# A nanobody against the MntA antitoxin, one replacement at a time

The target is the MntA family adenylyltransferase antitoxin of a type VII toxin-antitoxin system, from unclassified Pseudoalteromonas. The binder is a nanobody, and both chains are numbered sequentially from their first residue.

Target sequence: MIEKEKIIVQCLREKIPTLTLVYLFGSRADGSNTTKSDYDVAILTSQPLDNYQRFTIAQELAIRLDCDVDLVDLRQASTVLKMQVASTGRLLFGEKIEDDTFSAAAYSMYAHLQEQRRDVVDAYIQGVKDE

Starting binder, the first parent: EVQLVESGGGLVQPGGSLRLSCAASGRTISDYIMGWFRQAPGQEREFVALISRSGDVTDYSDSAKGRFTISRDNAKNTVYLQMNSLKPEDTGVYFCAAIRLRGGPRMYWGQGTQVTVSS

Structure prediction before any mutation:
Amino acid sequence: MIEKEKIIVQCLREKIPTLTLVYLFGSRADGSNTTKSDYDVAILTSQPLDNYQRFTIAQELAIRLDCDVDLVDLRQASTVLKMQVASTGRLLFGEKIEDDTFSAAAYSMYAHLQEQRRDVVDAYIQGVKDE
Amino acid sequence: EVQLVESGGGLVQPGGSLRLSCAASGRTISDYIMGWFRQAPGQEREFVALISRSGDVTDYSDSAKGRFTISRDNAKNTVYLQMNSLKPEDTGVYFCAAIRLRGGPRMYWGQGTQVTVSS
Repeated sequence: MIEKEKIIVQCLREKIPTLTLVYLFGSRADGSNTTKSDYDVAILTSQPLDNYQRFTIAQELAIRLDCDVDLVDLRQASTVLKMQVASTGRLLFGEKIEDDTFSAAAYSMYAHLQEQRRDVVDAYIQGVKDE
Repeated sequence: EVQLVESGGGLVQPGGSLRLSCAASGRTISDYIMGWFRQAPGQEREFVALISRSGDVTDYSDSAKGRFTISRDNAKNTVYLQMNSLKPEDTGVYFCAAIRLRGGPRMYWGQGTQVTVSS
């Protein structure tokens, strides 16, 4: 794990006692980054994290890294974003079982979302026919 | 690449049971989320059941909940779907899927096994 990634994990663990997972995602995770690229960091916590607290932690990370930081709270993230993190992210901190649980839940939510969309389209088509 | 072969399909009366098996080769399934999907004629493939890599997390479609149970045996490189209280609506081809999310989502499919529920 490179030095900047150690800084991210250390800062987050200091500030968030309920931290369970940290992912790096985006260009820094897939290696397409430049030296000026943002750090896209996603976290999961066992208890809800206050949005103002998350904002202030992101600002401290940006100072320590000398780089913009986007700090994503996976509890609040969309299904699409959860899937992006699970599929393209790199785990920086957390137990293997926690990573497995998050990844399976993200895919499950995605699969259910596709099922719900199908039902809505079918209902619309049936309503048009009855008119 | 992982290769998947489903078995256990057949003709069954409403209220009956079937147990589907999915034997994997080429790669161990321990690194894959495993799932079952089904497809009725003229319909898109739909989600049925999912099981995490460790087996600790399972999930089901609304139509499968309470009637179907997914399980995995990583030592035998095999995934199962126990289907109870079968209904005519469950008729279709059932596909086993191995799902790898890391490096972008990839789905690996078996050839499918036919399940027909009719009186």

Every structure here, and every verdict of better or worse, was computed by a model; nothing was measured at the bench.

## The third loop: positions 101 and 102

Trial 1 was Leu101Met, in the binder's third loop (CDR3). Effect of Leu101Met on target engagement: predicted to be comparable to the parent, which stayed in place. Leu101 had rested against the target's Ser87, Ser103 and Tyr107. Met101 touched the target's Met83 and Tyr107 instead, while the binder's Glu44, in the framework, gained a salt bridge with the target's Arg118. One greasy side chain had replaced another of similar size, which probably explains the tie.

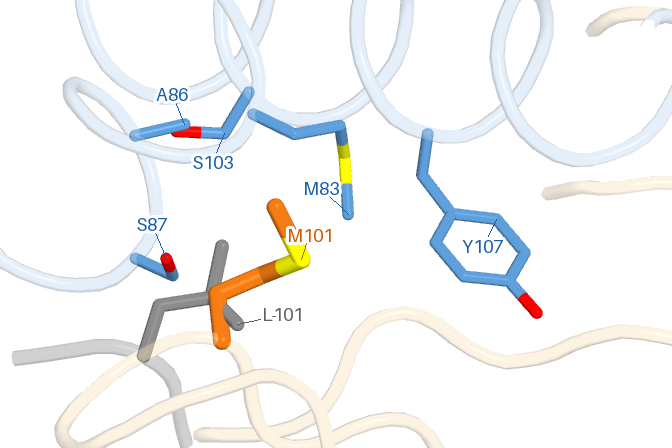
Close-up of Leu101Met, with the old side chain in gray, the new one in orange and the target's Met83, Ala86, Ser87, Ser103 and Tyr107 in blue. Only one of the repeated predictions is pictured each time, with dashes for its possible hydrogen bonds; the text follows the consensus of the predictions, so the two can differ.

Trial 2 moved one residue along, to Arg102Tyr. Against the parent, the Arg102Tyr variant lost on predicted affinity, and it was dropped. Arg102 had made only marginal contact with the target's Ala86, Ser87 and Asp99, and Tyr102 made equally marginal contact with Ala86 and Ser87. A stiff aromatic ring may suit this spot less well than a long, flexible polar chain, but contacts this slight cannot settle it.

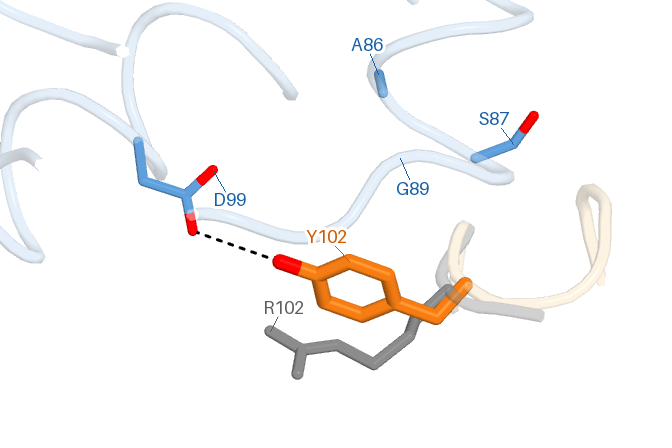
Close-up of Arg102Tyr, with the target's Ala86, Ser87, Gly89 and Asp99.

## The second loop: positions 54 and 59

Trial 3 turned to the second loop (CDR2) with Ser54Tyr. We assessed Ser54Tyr, and the binder was predicted to outperform the parent, so Tyr54 was carried forward. Ser54 had bonded to the target's Asp100 twice, once through its backbone and once through its side chain. Tyr54 kept the backbone hydrogen bond, gave up the other, and lay against the target's Lys96, Ile97 and Asp100. Nearby, the binder's Asp56 gained a hydrogen bond to the target's Thr101, though it now sat close to Asp100, which carries the same charge. The likely gain is size: a tyrosine covers far more surface than a serine.

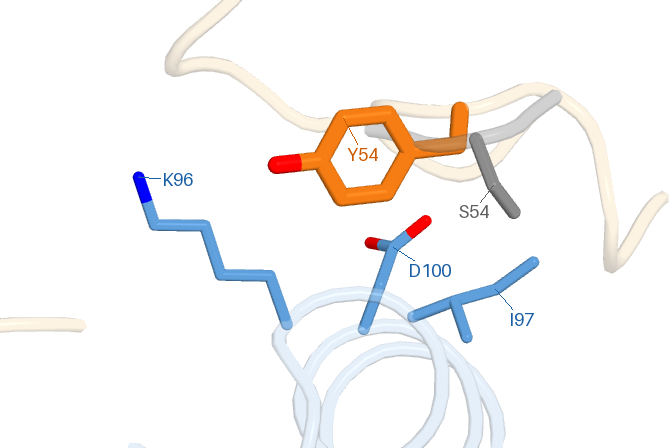
Close-up of Ser54Tyr, with the target's Lys96, Ile97 and Asp100.

Trial 4 stayed at that position with Tyr54Pro. In the Tyr54Pro variant, the interaction with the target was predicted to be greatly weakened, and the parent kept its tyrosine. The model could not place this variant on the target with any confidence, so there are no new contacts to compare with those Tyr54 had made to Lys96, Ile97 and Asp100. Proline is smaller, has no aromatic ring and stiffens the chain, which plausibly cost the loop its hold.

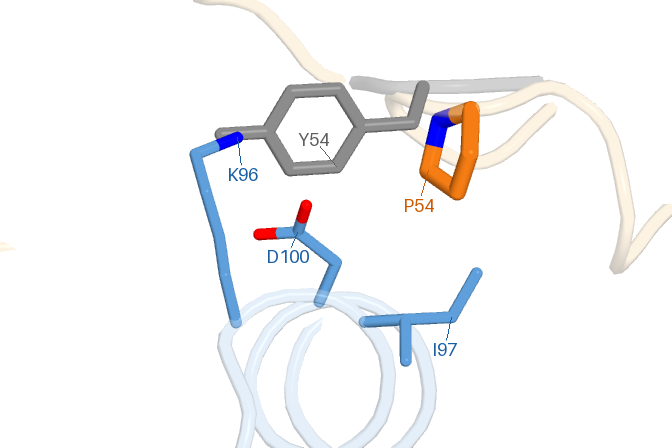
Close-up of Tyr54Pro, with the target's Lys96, Ile97 and Asp100.

Trial 5 was Asp59Lys, at the far end of the same loop. Here is what Asp59Lys did to this binder: it lowered predicted affinity, and the parent stood. Asp59 had made hydrogen bonds to the target's Ser108 and His112 and rested against both. Lys59 only touched Ser108, and the binder's Pro105 lost its contact with the target's Ser87. The loss of both hydrogen bonds is the likeliest reason.

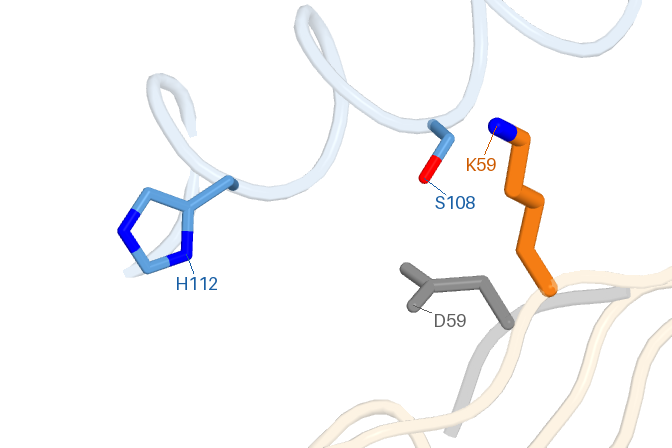
Close-up of Asp59Lys, with the target's Ser108 and His112.

## The third loop: positions 100, 102 and 107

Trial 6 was Arg100Gln, in the third loop. Effect of Arg100Gln on target engagement: predicted to be comparable to the parent, which was kept. Neither Arg100 nor Gln100 held any steady contact with the target. With the side chain taking so little part in the interface, there was probably little to win or lose.

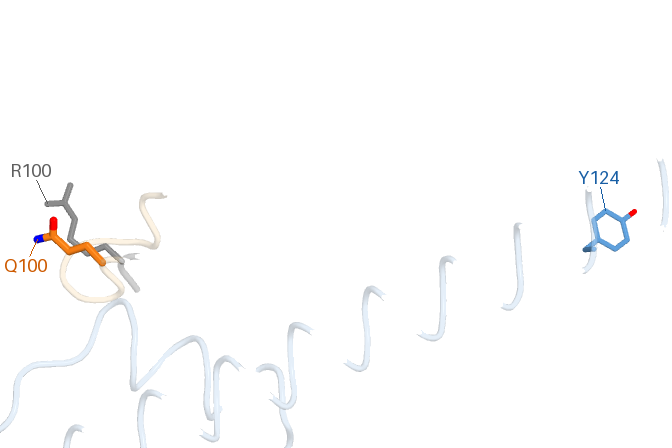
Close-up of Arg100Gln, with the target's Tyr124.

Trial 7 returned to position 102 with Arg102Lys. Against the parent, the Arg102Lys variant tied on predicted affinity, so arginine stayed. In this parent, Arg102 was far busier than in the starting model: its side chain made hydrogen bonds to the backbone of the target's Val85, Ala86 and Gly89, lay against Ala86, and formed a salt bridge with Asp99. Lys102 kept only a glancing contact with the target's Ser87. The whole pose shifted, and the binder's Leu101 and Pro105 lost their contacts with Ala86 and Ser87 respectively. So many losses would suggest a weaker binder, and the contacts do not explain the tie.

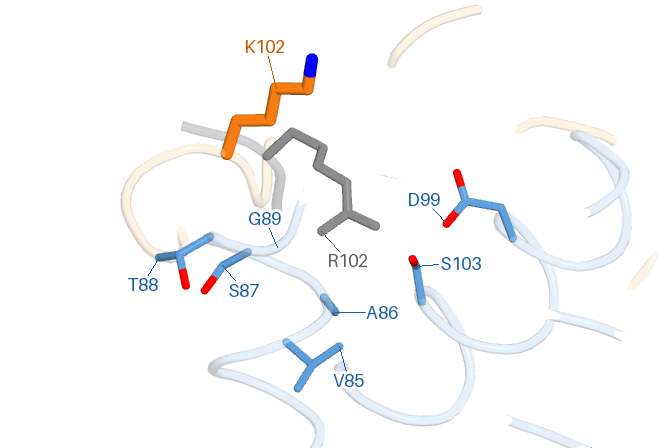
Close-up of Arg102Lys, with the target's Val85, Ala86, Ser87, Thr88, Gly89, Asp99 and Ser103.

Trial 8 was Met107Glu, near the end of the third loop. We assessed Met107Glu, and the binder was predicted to outperform the parent, so Glu107 was carried forward. Met107 had only grazed the target's Tyr107, Tyr124 and Val128. Glu107 made a hydrogen bond to the target's Tyr107 and rested against it. A polar side chain can bond with a tyrosine in a way that methionine's greasy chain hardly can, which fits the gain.

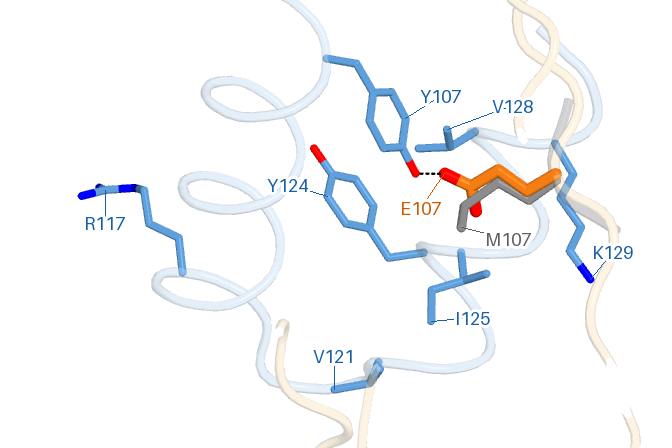
Close-up of Met107Glu, with the target's Tyr107, Arg117, Val121, Tyr124, Ile125, Val128 and Lys129.

## The second loop: positions 52, 53 and 56

Trial 9 was Ser52Thr, a small change in the second loop. In the Ser52Thr variant, the interaction with the target was predicted to be greatly weakened, and serine stayed. Ser52 had made a side-chain hydrogen bond to the target's Asp100. For Thr52 the model gave no trustworthy placement, so its contacts cannot be read. Threonine keeps the hydroxyl but adds a methyl group, so perhaps there was no room for the extra bulk.

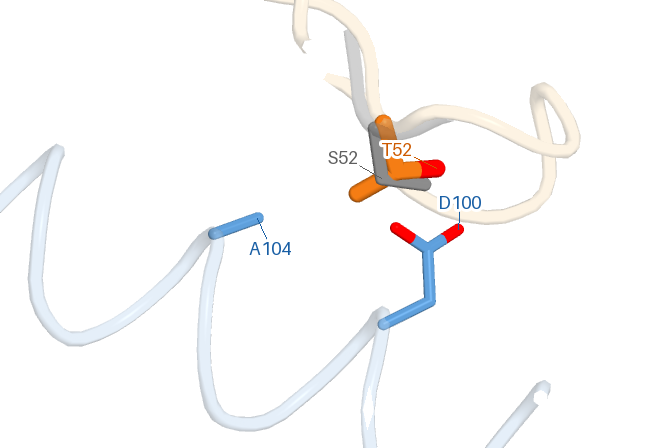
Close-up of Ser52Thr, with the target's Asp100 and Ala104.

Trial 10 made two replacements together, Arg53Met + Asp56Thr. Here is what Arg53Met + Asp56Thr did to this binder: it raised predicted affinity, and both were carried forward. Met53 gave up the salt bridges Arg53 had made with the target's Asp99 and Asp100, but kept the backbone hydrogen bond to Asp100 and the contact against it. Thr56 kept Asp56's contact with the target's Ile97 and its hydrogen bond to Thr101. Elsewhere, the binder's Asp59 came to rest against the target's His112, and Arg102 reached the target's Tyr23 and Ser103. Removing a negative charge from beside Asp100 may have helped, but the two replacements were never tried apart, so neither can take the credit.

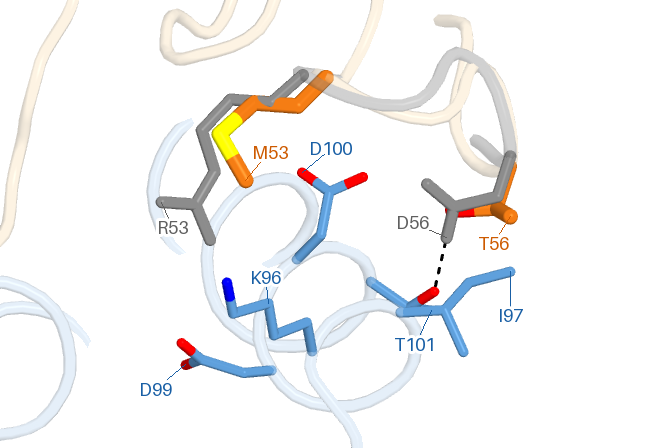
Close-up of Arg53Met + Asp56Thr, with the target's Lys96, Ile97, Asp99, Asp100 and Thr101.

## Across both loops: positions 59, 99, 101 and 102

Trial 11 was Arg102Gln. Effect of Arg102Gln on target engagement: predicted to be comparable to the parent, which kept its arginine. Of all that Arg102 had done, including the salt bridge with the target's Asp99, Gln102 retained a single side-chain hydrogen bond, to the backbone of the target's Gly89. Elsewhere, the binder's Glu44 formed a salt bridge with the target's Arg118, and Pro105 touched Met83. Those additions may have offset the losses.

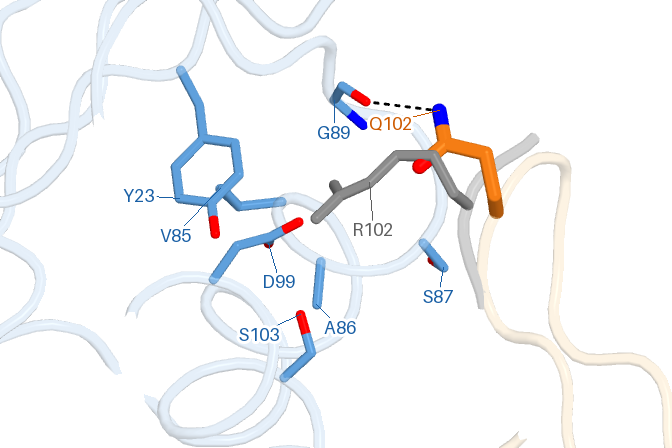
Close-up of Arg102Gln, with the target's Tyr23, Val85, Ala86, Ser87, Gly89, Asp99 and Ser103.

Trial 12 was Leu101Val. Against the parent, the Leu101Val variant lost on predicted affinity, so leucine stayed. Leu101 had by now settled against five target residues: Met83, Ala86, Ser87, Ser103 and Tyr107. Val101 held none of them steadily. The binder's Gly103 and Gly104 also lost their backbone-to-backbone hydrogen bonds with Ser87, and Asp59 drew away from His112, while Ile33, in the first loop, gained a contact with Ser103. Valine is smaller than leucine, and probably too small to fill this greasy patch.

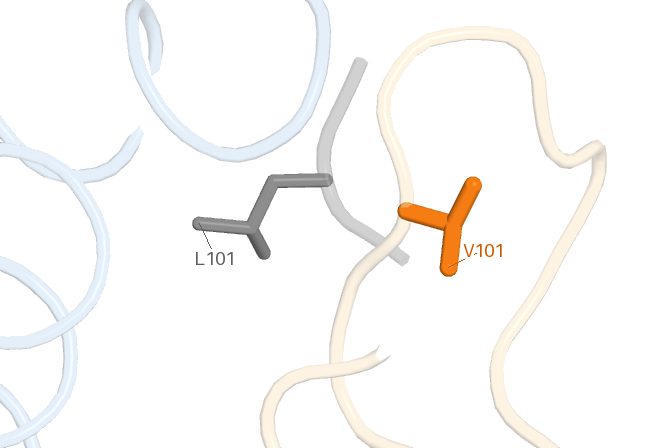
Close-up of Leu101Val, with the old binder laid onto the new pose and no target residue close enough to be drawn.

Trial 13 was Asp59Ser. We assessed Asp59Ser, and the binder was predicted to perform like the parent, which was kept. Ser59 held on to both hydrogen bonds, to the target's Ser108 and His112, though it no longer rested against either residue. That suggests the hydrogen bonds matter more here than the negative charge.

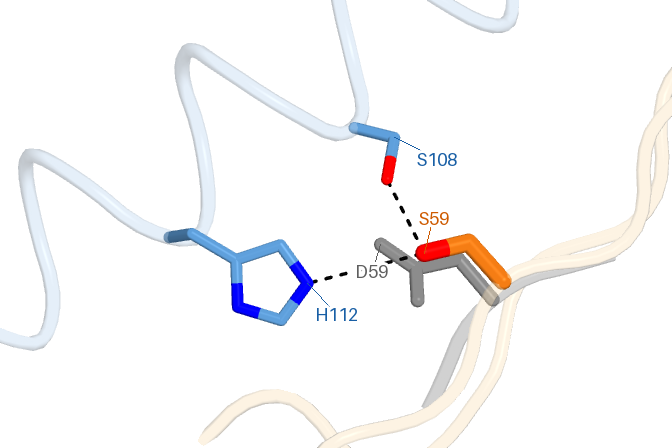
Close-up of Asp59Ser, with the target's Ser108 and His112.

Trial 14 was Leu101Ile. In the Leu101Ile variant, the interaction with the target was predicted to be preserved, and the parent did not change. Ile101 still lay against the target's Ala86, Ser87, Ser103 and Tyr107. It lost Met83, which the binder's Pro105 then touched. Isoleucine is as large and as greasy as leucine, which fits the tie.

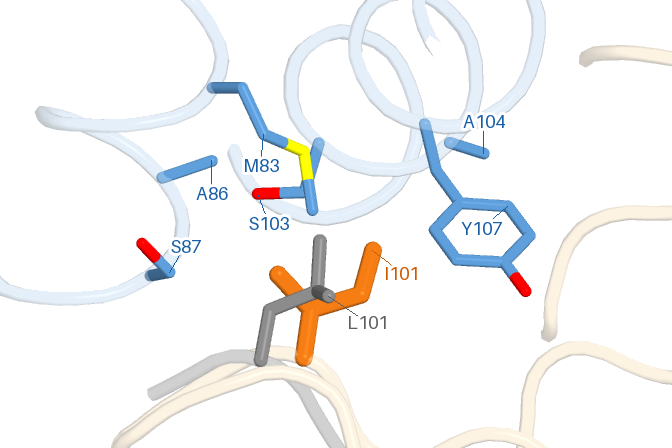
Close-up of Leu101Ile, with the target's Met83, Ala86, Ser87, Ser103, Ala104 and Tyr107.

Trial 15 was a pair, Ile99Tyr + Arg102Phe. Here is what Ile99Tyr + Arg102Phe did to this binder: it lowered predicted affinity by a wide margin, and neither was kept. Tyr99 still touched the target's Tyr107, as Ile99 had, but Phe102 held nothing steadily. The pose shifted. Leu101 lost Ala86, and Gly103 and Gly104 lost their bonds to Ser87, although the binder's Arg106 gained a hydrogen bond to the backbone of Ser87. Two bulky rings may have disturbed the fit of the loop, but the pair does not show which did the harm.

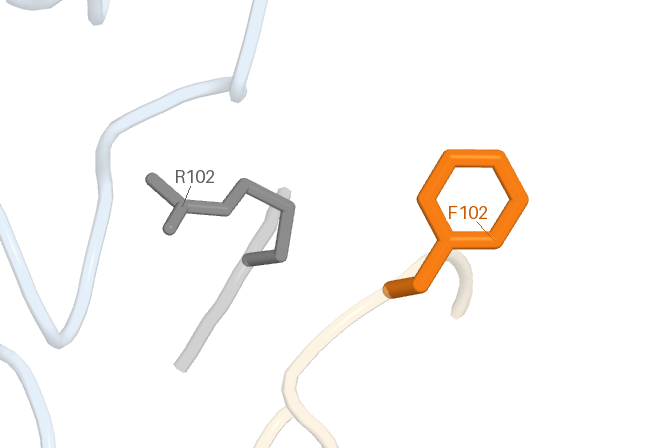
Close-up of Arg102Phe, with the old binder laid onto the new pose and no target residue close enough to be drawn.

Trial 16 was Ile99Leu. Effect of Ile99Leu on target engagement: predicted to be reduced relative to the parent, so isoleucine stayed. Leu99 touched the target's Tyr107 just as Ile99 had, so the direct contact does not explain the result. The changes lay around it: Thr56 lost its hydrogen bond to Thr101, and Leu101 lost Ala86 and Ser103, while Ile33 gained Ser103. The two side chains are equal in size but branch differently, and that may have been enough to unsettle the neighbors.

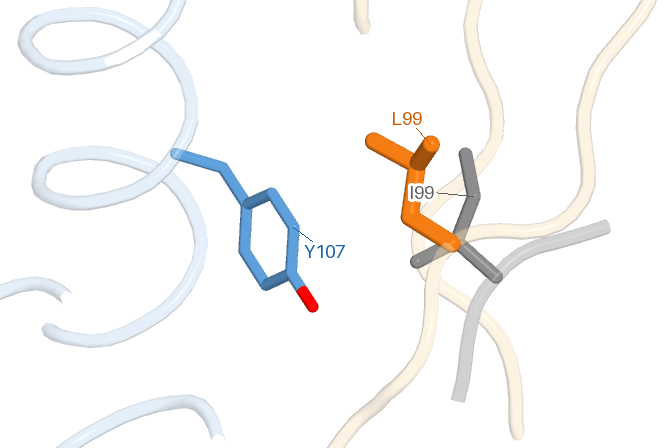
Close-up of Ile99Leu, with the target's Tyr107.

## Positions 50, 101 and 105

Trial 17 was Pro105Leu, in the third loop. Against the parent, the Pro105Leu variant won on predicted affinity, and Leu105 was carried forward. Pro105 had rested against the target's Ser87, whereas Leu105 lay against Tyr107. Arg102 lost its hydrogen bond to Ser103 along the way. A larger greasy side chain against an aromatic ring is a plausible source of the gain.

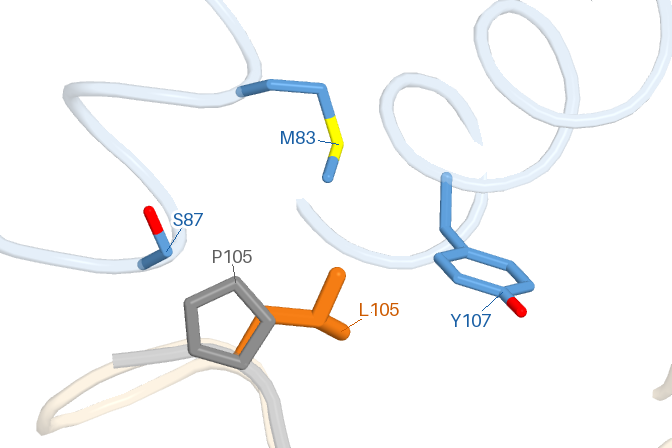
Close-up of Pro105Leu, with the target's Met83, Ser87 and Tyr107.

Trial 18 was another pair, Leu50Phe + Leu101Phe, one in each loop. We assessed Leu50Phe + Leu101Phe, and the binder was predicted to underperform the parent by a wide margin, so both leucines stayed. On paper nothing was lost: Phe50 kept the target's Tyr107 and Ser108 and added Ala104, and Phe101 kept all its contacts and added Ser103. The contacts therefore do not explain the drop. Crowding by two larger side chains is possible, and the pair cannot say which was at fault.

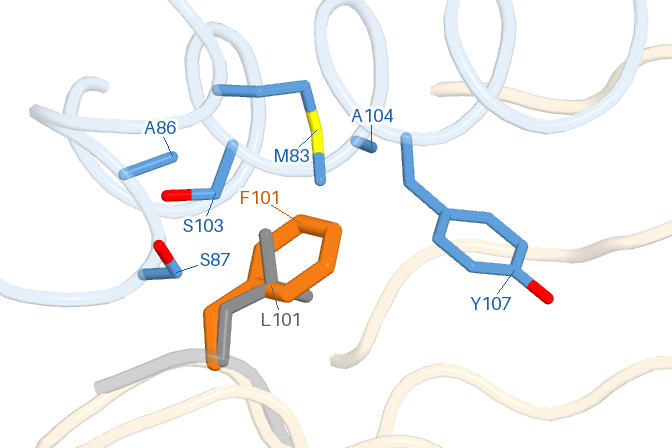
Close-up of Leu101Phe, with the target's Met83, Ala86, Ser87, Ser103, Ala104 and Tyr107.

## What this target wants from a binder

The best design overall was the one from trial 17, carrying Arg53Met, Ser54Tyr, Asp56Thr, Pro105Leu and Met107Glu. It was predicted to be far better than the starting binder.

Final binder: EVQLVESGGGLVQPGGSLRLSCAASGRTISDYIMGWFRQAPGQEREFVALISMYGTVTDYSDSAKGRFTISRDNAKNTVYLQMNSLKPEDTGVYFCAAIRLRGGLREYWGQGTQVTVSS

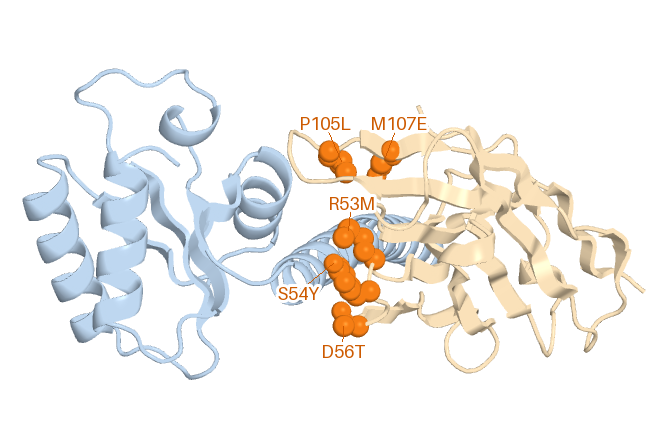
The whole final complex, with the target in pale blue, the binder in pale orange and the side chains that differ from the start as orange spheres.

The predictions favor a second loop built around the target's Asp100. Position 52 wants a small serine; even threonine was predicted to be much worse. Position 54 wants a broad aromatic side chain over Lys96, Ile97 and Asp100, and not proline. Methionine at 53 and threonine at 56 were favored as a pair, so their separate worth is open. Position 59 wants a side chain that can hydrogen bond to Ser108 and His112: aspartate and serine did equally well, and lysine did not.

In the third loop, position 101 wants a greasy side chain of leucine's size. Isoleucine and methionine served as well, valine fell short, and phenylalanine was tried only alongside a second change, with a poor result. Position 99, against the target's Tyr107, favors isoleucine over leucine. Around that same tyrosine, leucine at 105 and glutamate at 107 were each favored on their own.

Position 102 is more tolerant than its many contacts suggest. Arginine, lysine and glutamine came out about even, tyrosine was worse, and phenylalanine failed as part of a pair, so a flexible polar chain looks safer there than an aromatic ring. Position 100 appears to matter little, at least for glutamine in place of arginine.

The broader caution is that a longer list of contacts did not always mean a better prediction, so contacts are best read as clues.